The target is a bacterial glutaredoxin domain-containing protein.

Target sequence: MIKLKIYGSKNCKVCEKIKKSLENLKRKDVEYKEIENLSKEDLKELKEILKEKKEAELPLVVEGDQVCELITSEDVILAKCGNKIRVIYEKDYNEAIEVLRFFLK

Starting minibinder sequence: NLTEDELEQLHLEAIDESANEAGLDPSKFKAMFKQAVSHIKQKREQQGKSEEYVKKMMKIFLKILKAIIKMLKQ

All structures and changes in binding described here are computed, not measured.

Met32→Trp/Leu65→Trp leaves the binder, by prediction, about as good as the starting design, which serves as the reference. Met32 in binder helix 2 and Leu65 in helix 3 both rest against target Phe103, and so do the tryptophans. This part of the interface appears to accept larger rings without rewarding them. The reference is unchanged.

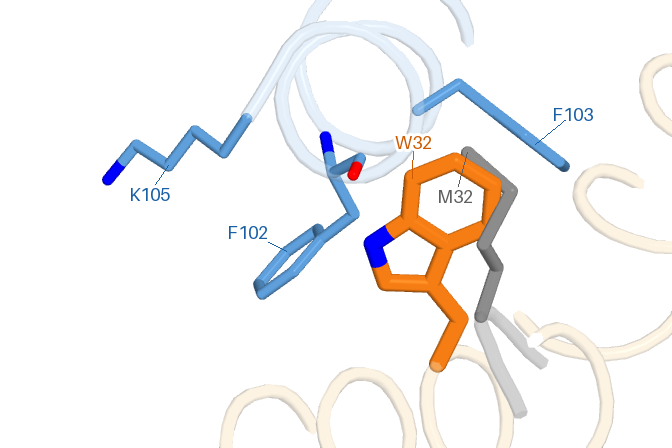
Met32→Trp near target Phe102, Phe103 and Lys105, with the old side chain in gray, the new one in orange and target residues in blue. These views use one predicted model apiece and draw its polar contacts as dashes; the text goes by what most predictions agree on, which may be fewer bonds.

In the modelled complex, the Gln35→Gly/Met57→Leu/Ala67→Val variant binds less favorably than the reference. Gly35 only grazes target Phe102, and Leu57 meets target Glu95 as methionine did. Val67 adds target Ile71 to alanine's contact with Leu78, but binder Lys70 loses its hydrogen bond to the backbone of target Thr72. The branched valine may displace helix 3, or glycine may loosen helix 2. None of these mutations is kept.

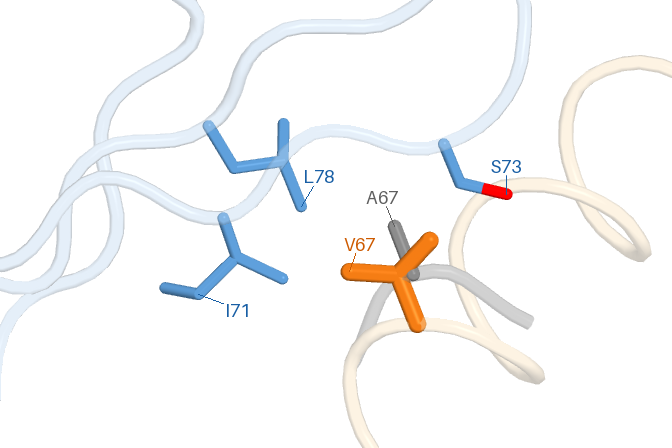
Ala67→Val beside target Ile71, Ser73 and Leu78.

With Ile68→Tyr/Met71→Ile, the binder is predicted to hold the target much as the reference does. Near the end of helix 3, Tyr68 still touches target Ile85 but exchanges Phe103 for Leu104. The binder's new Ile71 covers the same target residues as methionine: Ile71, Leu78, Lys80 and Ile85. Nonpolar packing seems to be rearranged more than improved, and the reference stands.

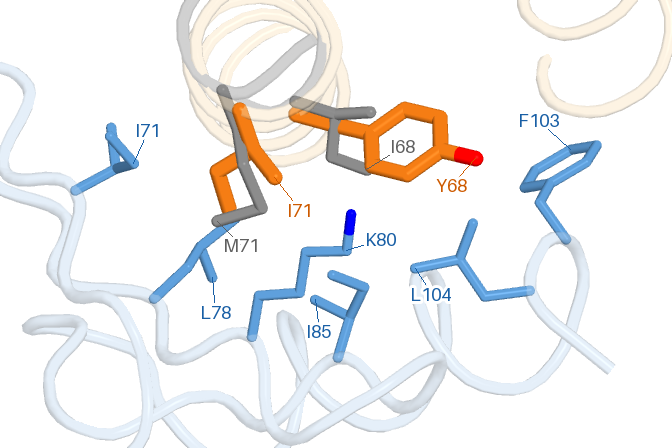
Ile68→Tyr/Met71→Ile among target Ile71, Leu78, Lys80, Ile85, Phe103 and Leu104.

For Ile60→Ala/Leu65→Asp, the computed effect on binding is unfavorable. In the reference, Ile60 of helix 3 lies against target Asp92, Glu95 and Ala96, and Leu65 against Phe103. The variant cannot be placed reliably on the target, so its contacts are unknown. Shortening one nonpolar side chain and charging another plausibly weakens the helix's hydrophobic face. Both mutations are discarded.

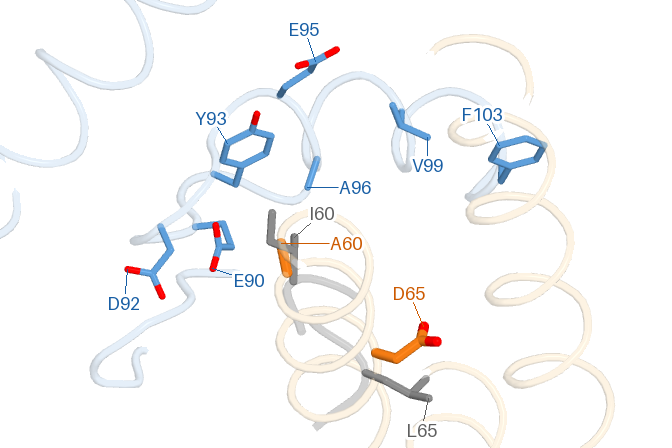
Ile60→Ala/Leu65→Asp with target Asp92, Glu95, Ala96, Val99 and Phe103.

When Lys43→Arg/Lys56→Leu/Ala67→Ser is introduced, predicted binding declines sharply. In the reference, Lys43 of helix 2 forms a salt bridge with target Glu98, Lys56 of helix 3 pairs with target Asp92 and Glu95, and Ala67 touches target Leu78. No dependable binding mode emerges for the variant. Arginine preserves its position's charge, so likelier causes are the lost charge at 56 and a hydroxyl facing the target's leucine. The reference is retained.

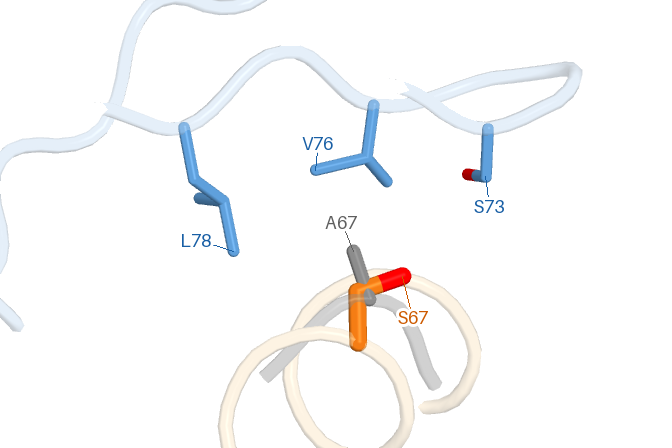
Ala67→Ser near target Ser73, Val76 and Leu78.

Met32→Lys yields a stronger predicted binder. Lysine keeps methionine's contact with target Phe103 and adds a hydrogen bond to the backbone of Lys105, the target's last residue. Binder Phe29 also comes to rest on target Phe103. Lysine probably suits this edge of the site because its aliphatic stem can lie along the ring while its amino group reaches a polar partner. This variant becomes the reference.

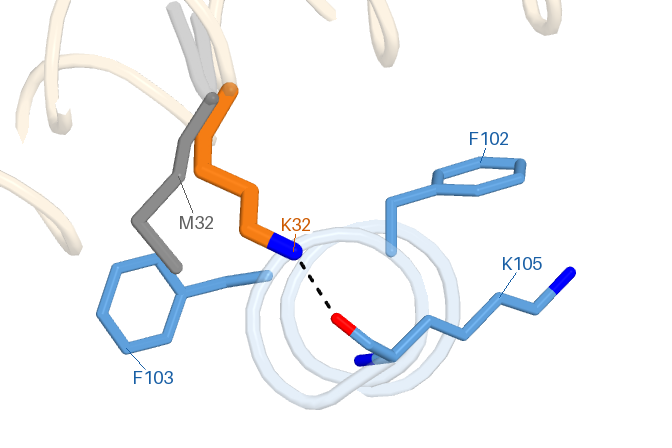
Met32→Lys beside target Phe102, Phe103 and Lys105.

Modelled with the target, the Ile60→Gln/Phe61→Asp variant binds less well than the reference. Gln60 merely brushes the target's Glu90–Glu95 stretch, where isoleucine sat snugly. Asp61 keeps phenylalanine's contact with target Val99 but gives up Phe103 and brings a negative charge close to Glu95. Binder Lys56 also loses its salt bridge to target Asp92. Reduced hydrophobic packing and charge repulsion probably both contribute, and the variant is dropped.

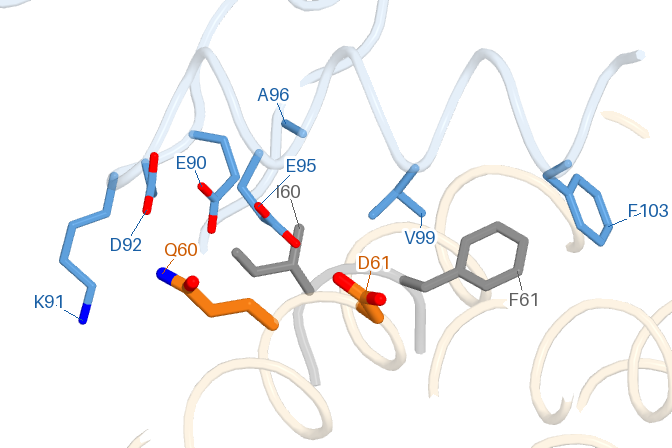
Ile60→Gln/Phe61→Asp facing target Glu90, Asp92, Glu95, Ala96, Val99 and Phe103.

With Met71→Phe, the binder is expected to bind about as tightly as the reference. The ring retains target Ile71 and Lys80 and trades Ile85 for Glu69. Binder Ile68 gains target Leu78 as Ala67 loses it, and binder Lys66 no longer pairs with target Glu74. Position 71 thus appears to tolerate an aromatic group, with gains and losses roughly cancelling. Methionine stays.

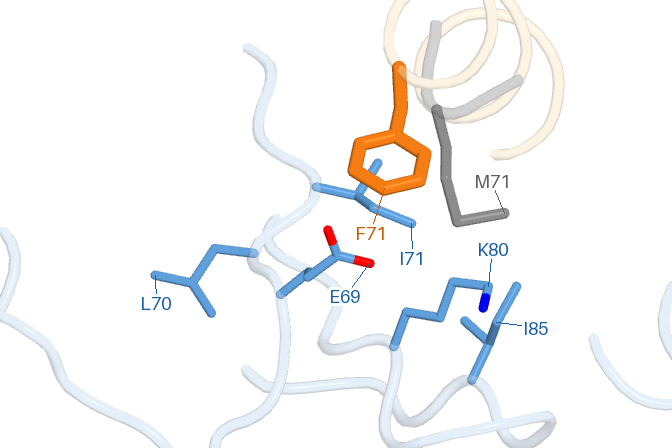
Met71→Phe near target Glu69, Ile71, Lys80 and Ile85.

For Tyr53→Ala/Ile68→Val, both in helix 3, the predicted verdict is unfavorable. Tyrosine makes only glancing contact with target Glu98, and alanine makes no lasting target contact. Val68 touches target Phe103 as isoleucine does, while binder Ile64 shifts from target Ala96 to Val99. These modest changes do not clearly explain the decline, though both mutations remove bulk that may support the interface or the fold. Neither is carried forward.

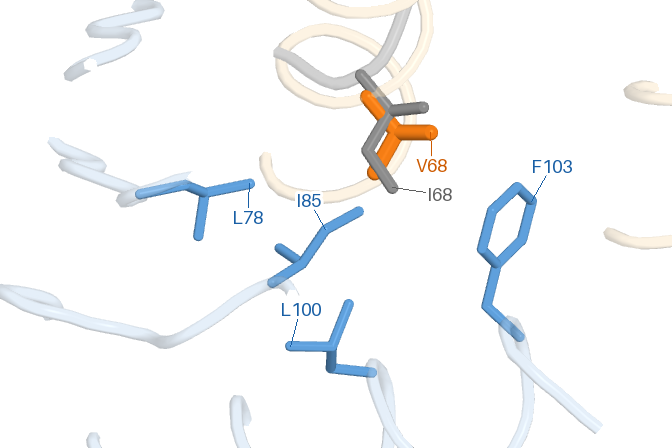
Ile68→Val with target Leu78, Ile85, Leu100 and Phe103.

When Ile60→Met is introduced, computed binding holds roughly steady. Methionine keeps target Asp92, Glu95 and Ala96 and extends to Glu90 and Val99, while binder Ile64 slips off target Ala96. A long nonpolar side chain fits here, but wider reach alone brings no clear benefit, perhaps because a flexible chain is costly to immobilize. The reference remains as it is.

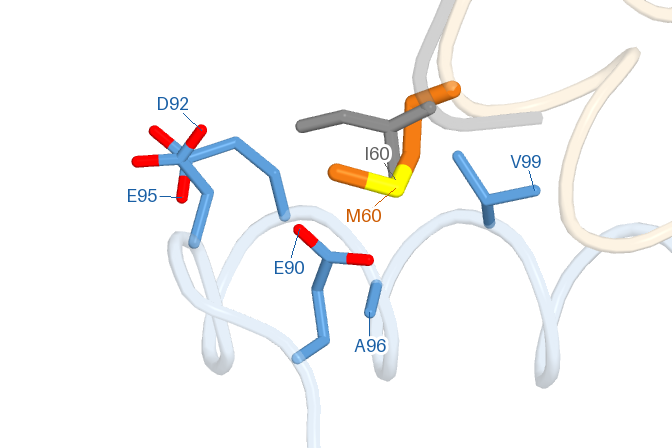
Ile60→Met against target Glu90, Asp92, Glu95, Ala96 and Val99.

Leu10→Lys/Ile60→Leu/Ile64→Val makes the binder stronger in the prediction. Position 10, in helix 1, has no persistent target contact before or after. Leu60 keeps target Glu95 and Ala96, leaves Asp92 and picks up Glu90 and Val99. Val64 moves from target Ala96 onto Val99, Leu100 and Phe103. Binder Phe61 gains target Phe102 and binder Ile68 gains target Leu100, although the hydrogen bond from binder Lys32 disappears. Helix 3 seems to seat better against the target's C-terminal helix, but no single mutation can be credited. All three enter the reference.

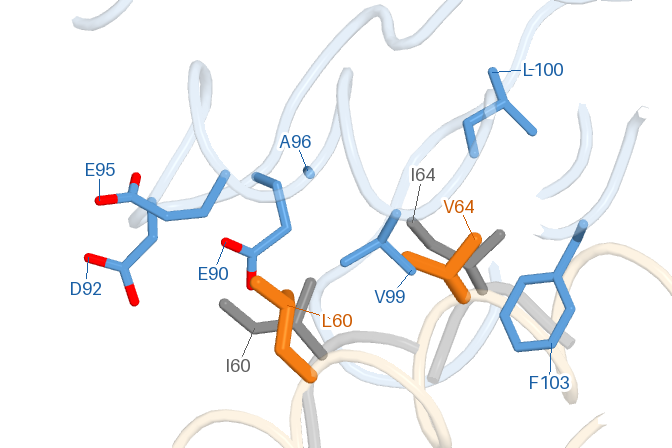
Ile60→Leu/Ile64→Val along target Glu90, Glu95, Ala96, Val99, Leu100 and Phe103.

In the computed complex, the Val64→Phe/Met71→Leu variant binds far less favorably than the reference. Phe64 spreads across target Val76, Leu78, Val87, Ala96, Val99 and Phe103 but loses Leu100. Leu71 keeps target Ile71 and Lys80 while releasing Leu78 and Ile85. Binder Leu60 and Ile68 lose target Ala96 and Leu100, respectively. Since position 71 accepts other nonpolar residues, the likelier cause is the ring at 64 wedging the surfaces apart. The variant is set aside.

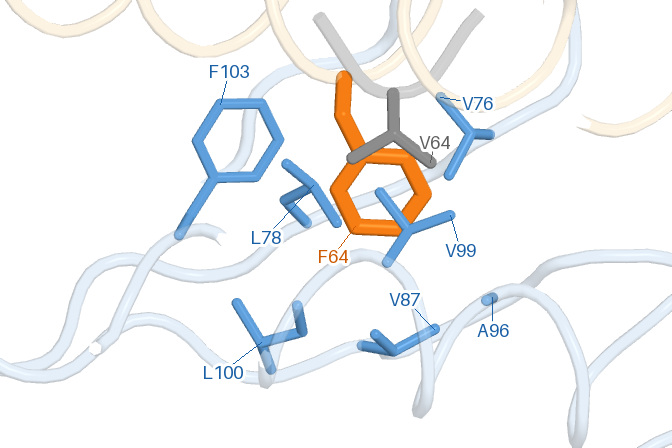
Val64→Phe among target Val76, Leu78, Val87, Ala96, Val99, Leu100 and Phe103.

With Lys63→Leu/Ala67→Ser, the binder is predicted to hold the target much more loosely, and no trustworthy complex is obtained. In the reference, Lys63 of helix 3 lies along target Val76 and forms a salt bridge with Glu90, which leucine cannot do. Serine again puts a polar group where Ala67 meets target Leu78. Both Ser67 variants fare very poorly, but each also removes a salt-bridging lysine, so the causes cannot be separated. The reference is kept.

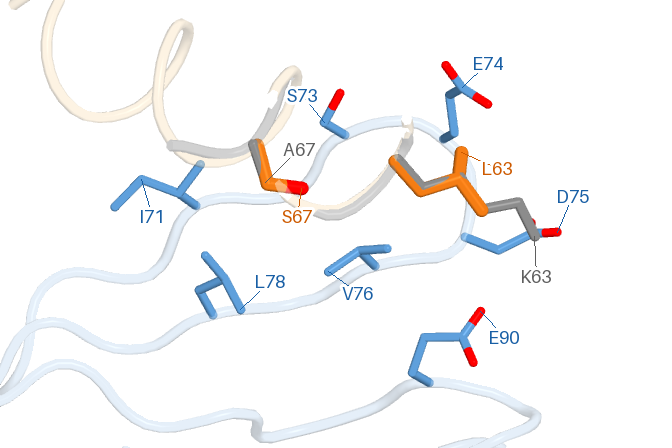
Lys63→Leu/Ala67→Ser, superposed on the reference pose, near target Glu74, Val76, Leu78 and Glu90.

For His39→Tyr/Leu65→Ile/Met71→Gln, the modelled effect is strongly unfavorable. Tyr39 in helix 2 keeps histidine's contact with target Phe102 and adds a hydrogen bond to Glu98, and Ile65 still meets target Phe103. Gln71 stays on target Ile71 and Lys80 but leaves Leu78 and Ile85, while binder Leu60 loses target Ala96 and Val99. A polar amide may be poorly suited to the nonpolar patch under position 71, and the new hydrogen bond does not rescue the variant. It is not adopted.

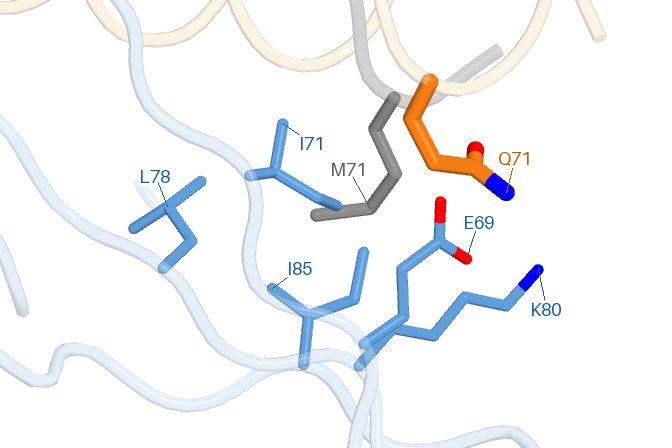
Met71→Gln with target Glu69, Ile71, Leu78, Lys80 and Ile85.

When Lys32→Trp/Leu60→Asn/Lys63→Asn is introduced, predicted binding falls steeply, and the binder's placement becomes uncertain. In the reference, Lys32 rests on target Phe102 and Phe103, Leu60 covers target Ala96 and Val99, and Lys63 pairs with target Glu90. Tryptophan at 32 was tolerated earlier, which points toward the asparagines: short and neutral, they can replace neither the nonpolar packing nor the salt bridge. The reference does not change.

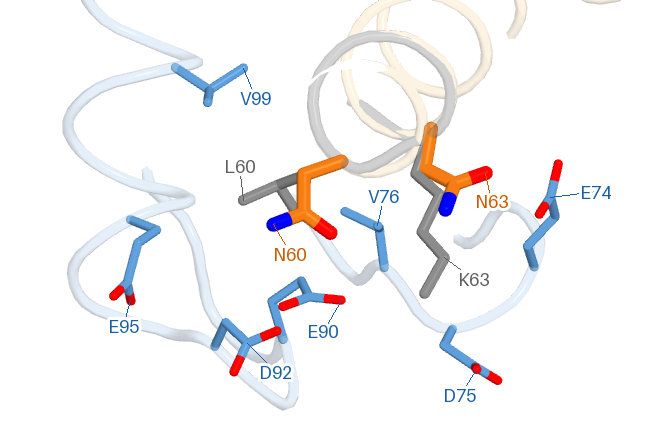
Leu60→Asn/Lys63→Asn, superposed on the reference pose, near target Glu74, Val76, Glu90, Glu95 and Val99.

Gln35→Ala/Ile68→Leu leaves the binder with stronger predicted binding. Position 35 only skims target Phe102 with either side chain. Leu68 keeps isoleucine's contacts with target Leu100 and Phe103 and also reaches Leu78 and Ile85, bridging the target's helix and strands. Leucine's more distant branch point plausibly fills this space better, although alanine may also help by stabilizing helix 2. Both mutations are carried forward.

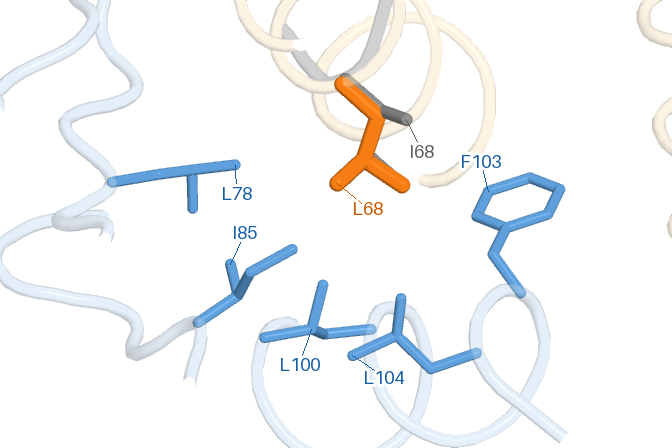
Ile68→Leu among target Leu78, Ile85, Leu100, Phe103 and Leu104.

The best design overall carries Leu10→Lys/Met32→Lys/Gln35→Ala/Ile60→Leu/Ile64→Val/Ile68→Leu. It is predicted to bind far better than the starting design, with a confidently modelled interface.

Final minibinder sequence: NLTEDELEQKHLEAIDESANEAGLDPSKFKAKFKAAVSHIKQKREQQGKSEEYVKKMMKLFLKVLKALIKMLKQ

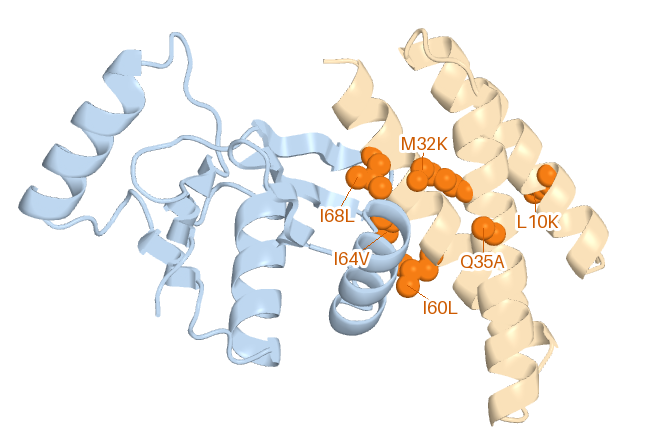
The whole final complex, with the target in pale blue, the binder in pale orange and side chains that differ from the start as orange spheres.

The predictions favor a binder that lays a closely fitted nonpolar helix face between the target's C-terminal helix (Ala96, Val99, Leu100, Phe102, Phe103) and its strands (Ile71, Leu78, Ile85). Binder helix 3 carries this interface, with leucine at 60 and 68, phenylalanine at 61, compact valine at 64, small alanine at 67, and sizeable nonpolar residues at 65 and 71. At the rim, the favored design keeps binder Lys63 and Lys66 paired with target Glu90 and Glu74, and binder Lys70 bonded to the backbone of target Thr72. In helix 2, lysine is preferred to methionine at 32 beside target Phe103, while Ala36 and His39 cover target Phe102.

The predictions argue against polar or acidic residues on the nonpolar face (60, 61, 65, 67, 71), extra bulk at 64 or 67, and removal of Lys56 or Lys63, although these warnings all come from combined mutations. Touching more target residues does not by itself improve predicted binding; matching side-chain shape to the available space appears to matter more.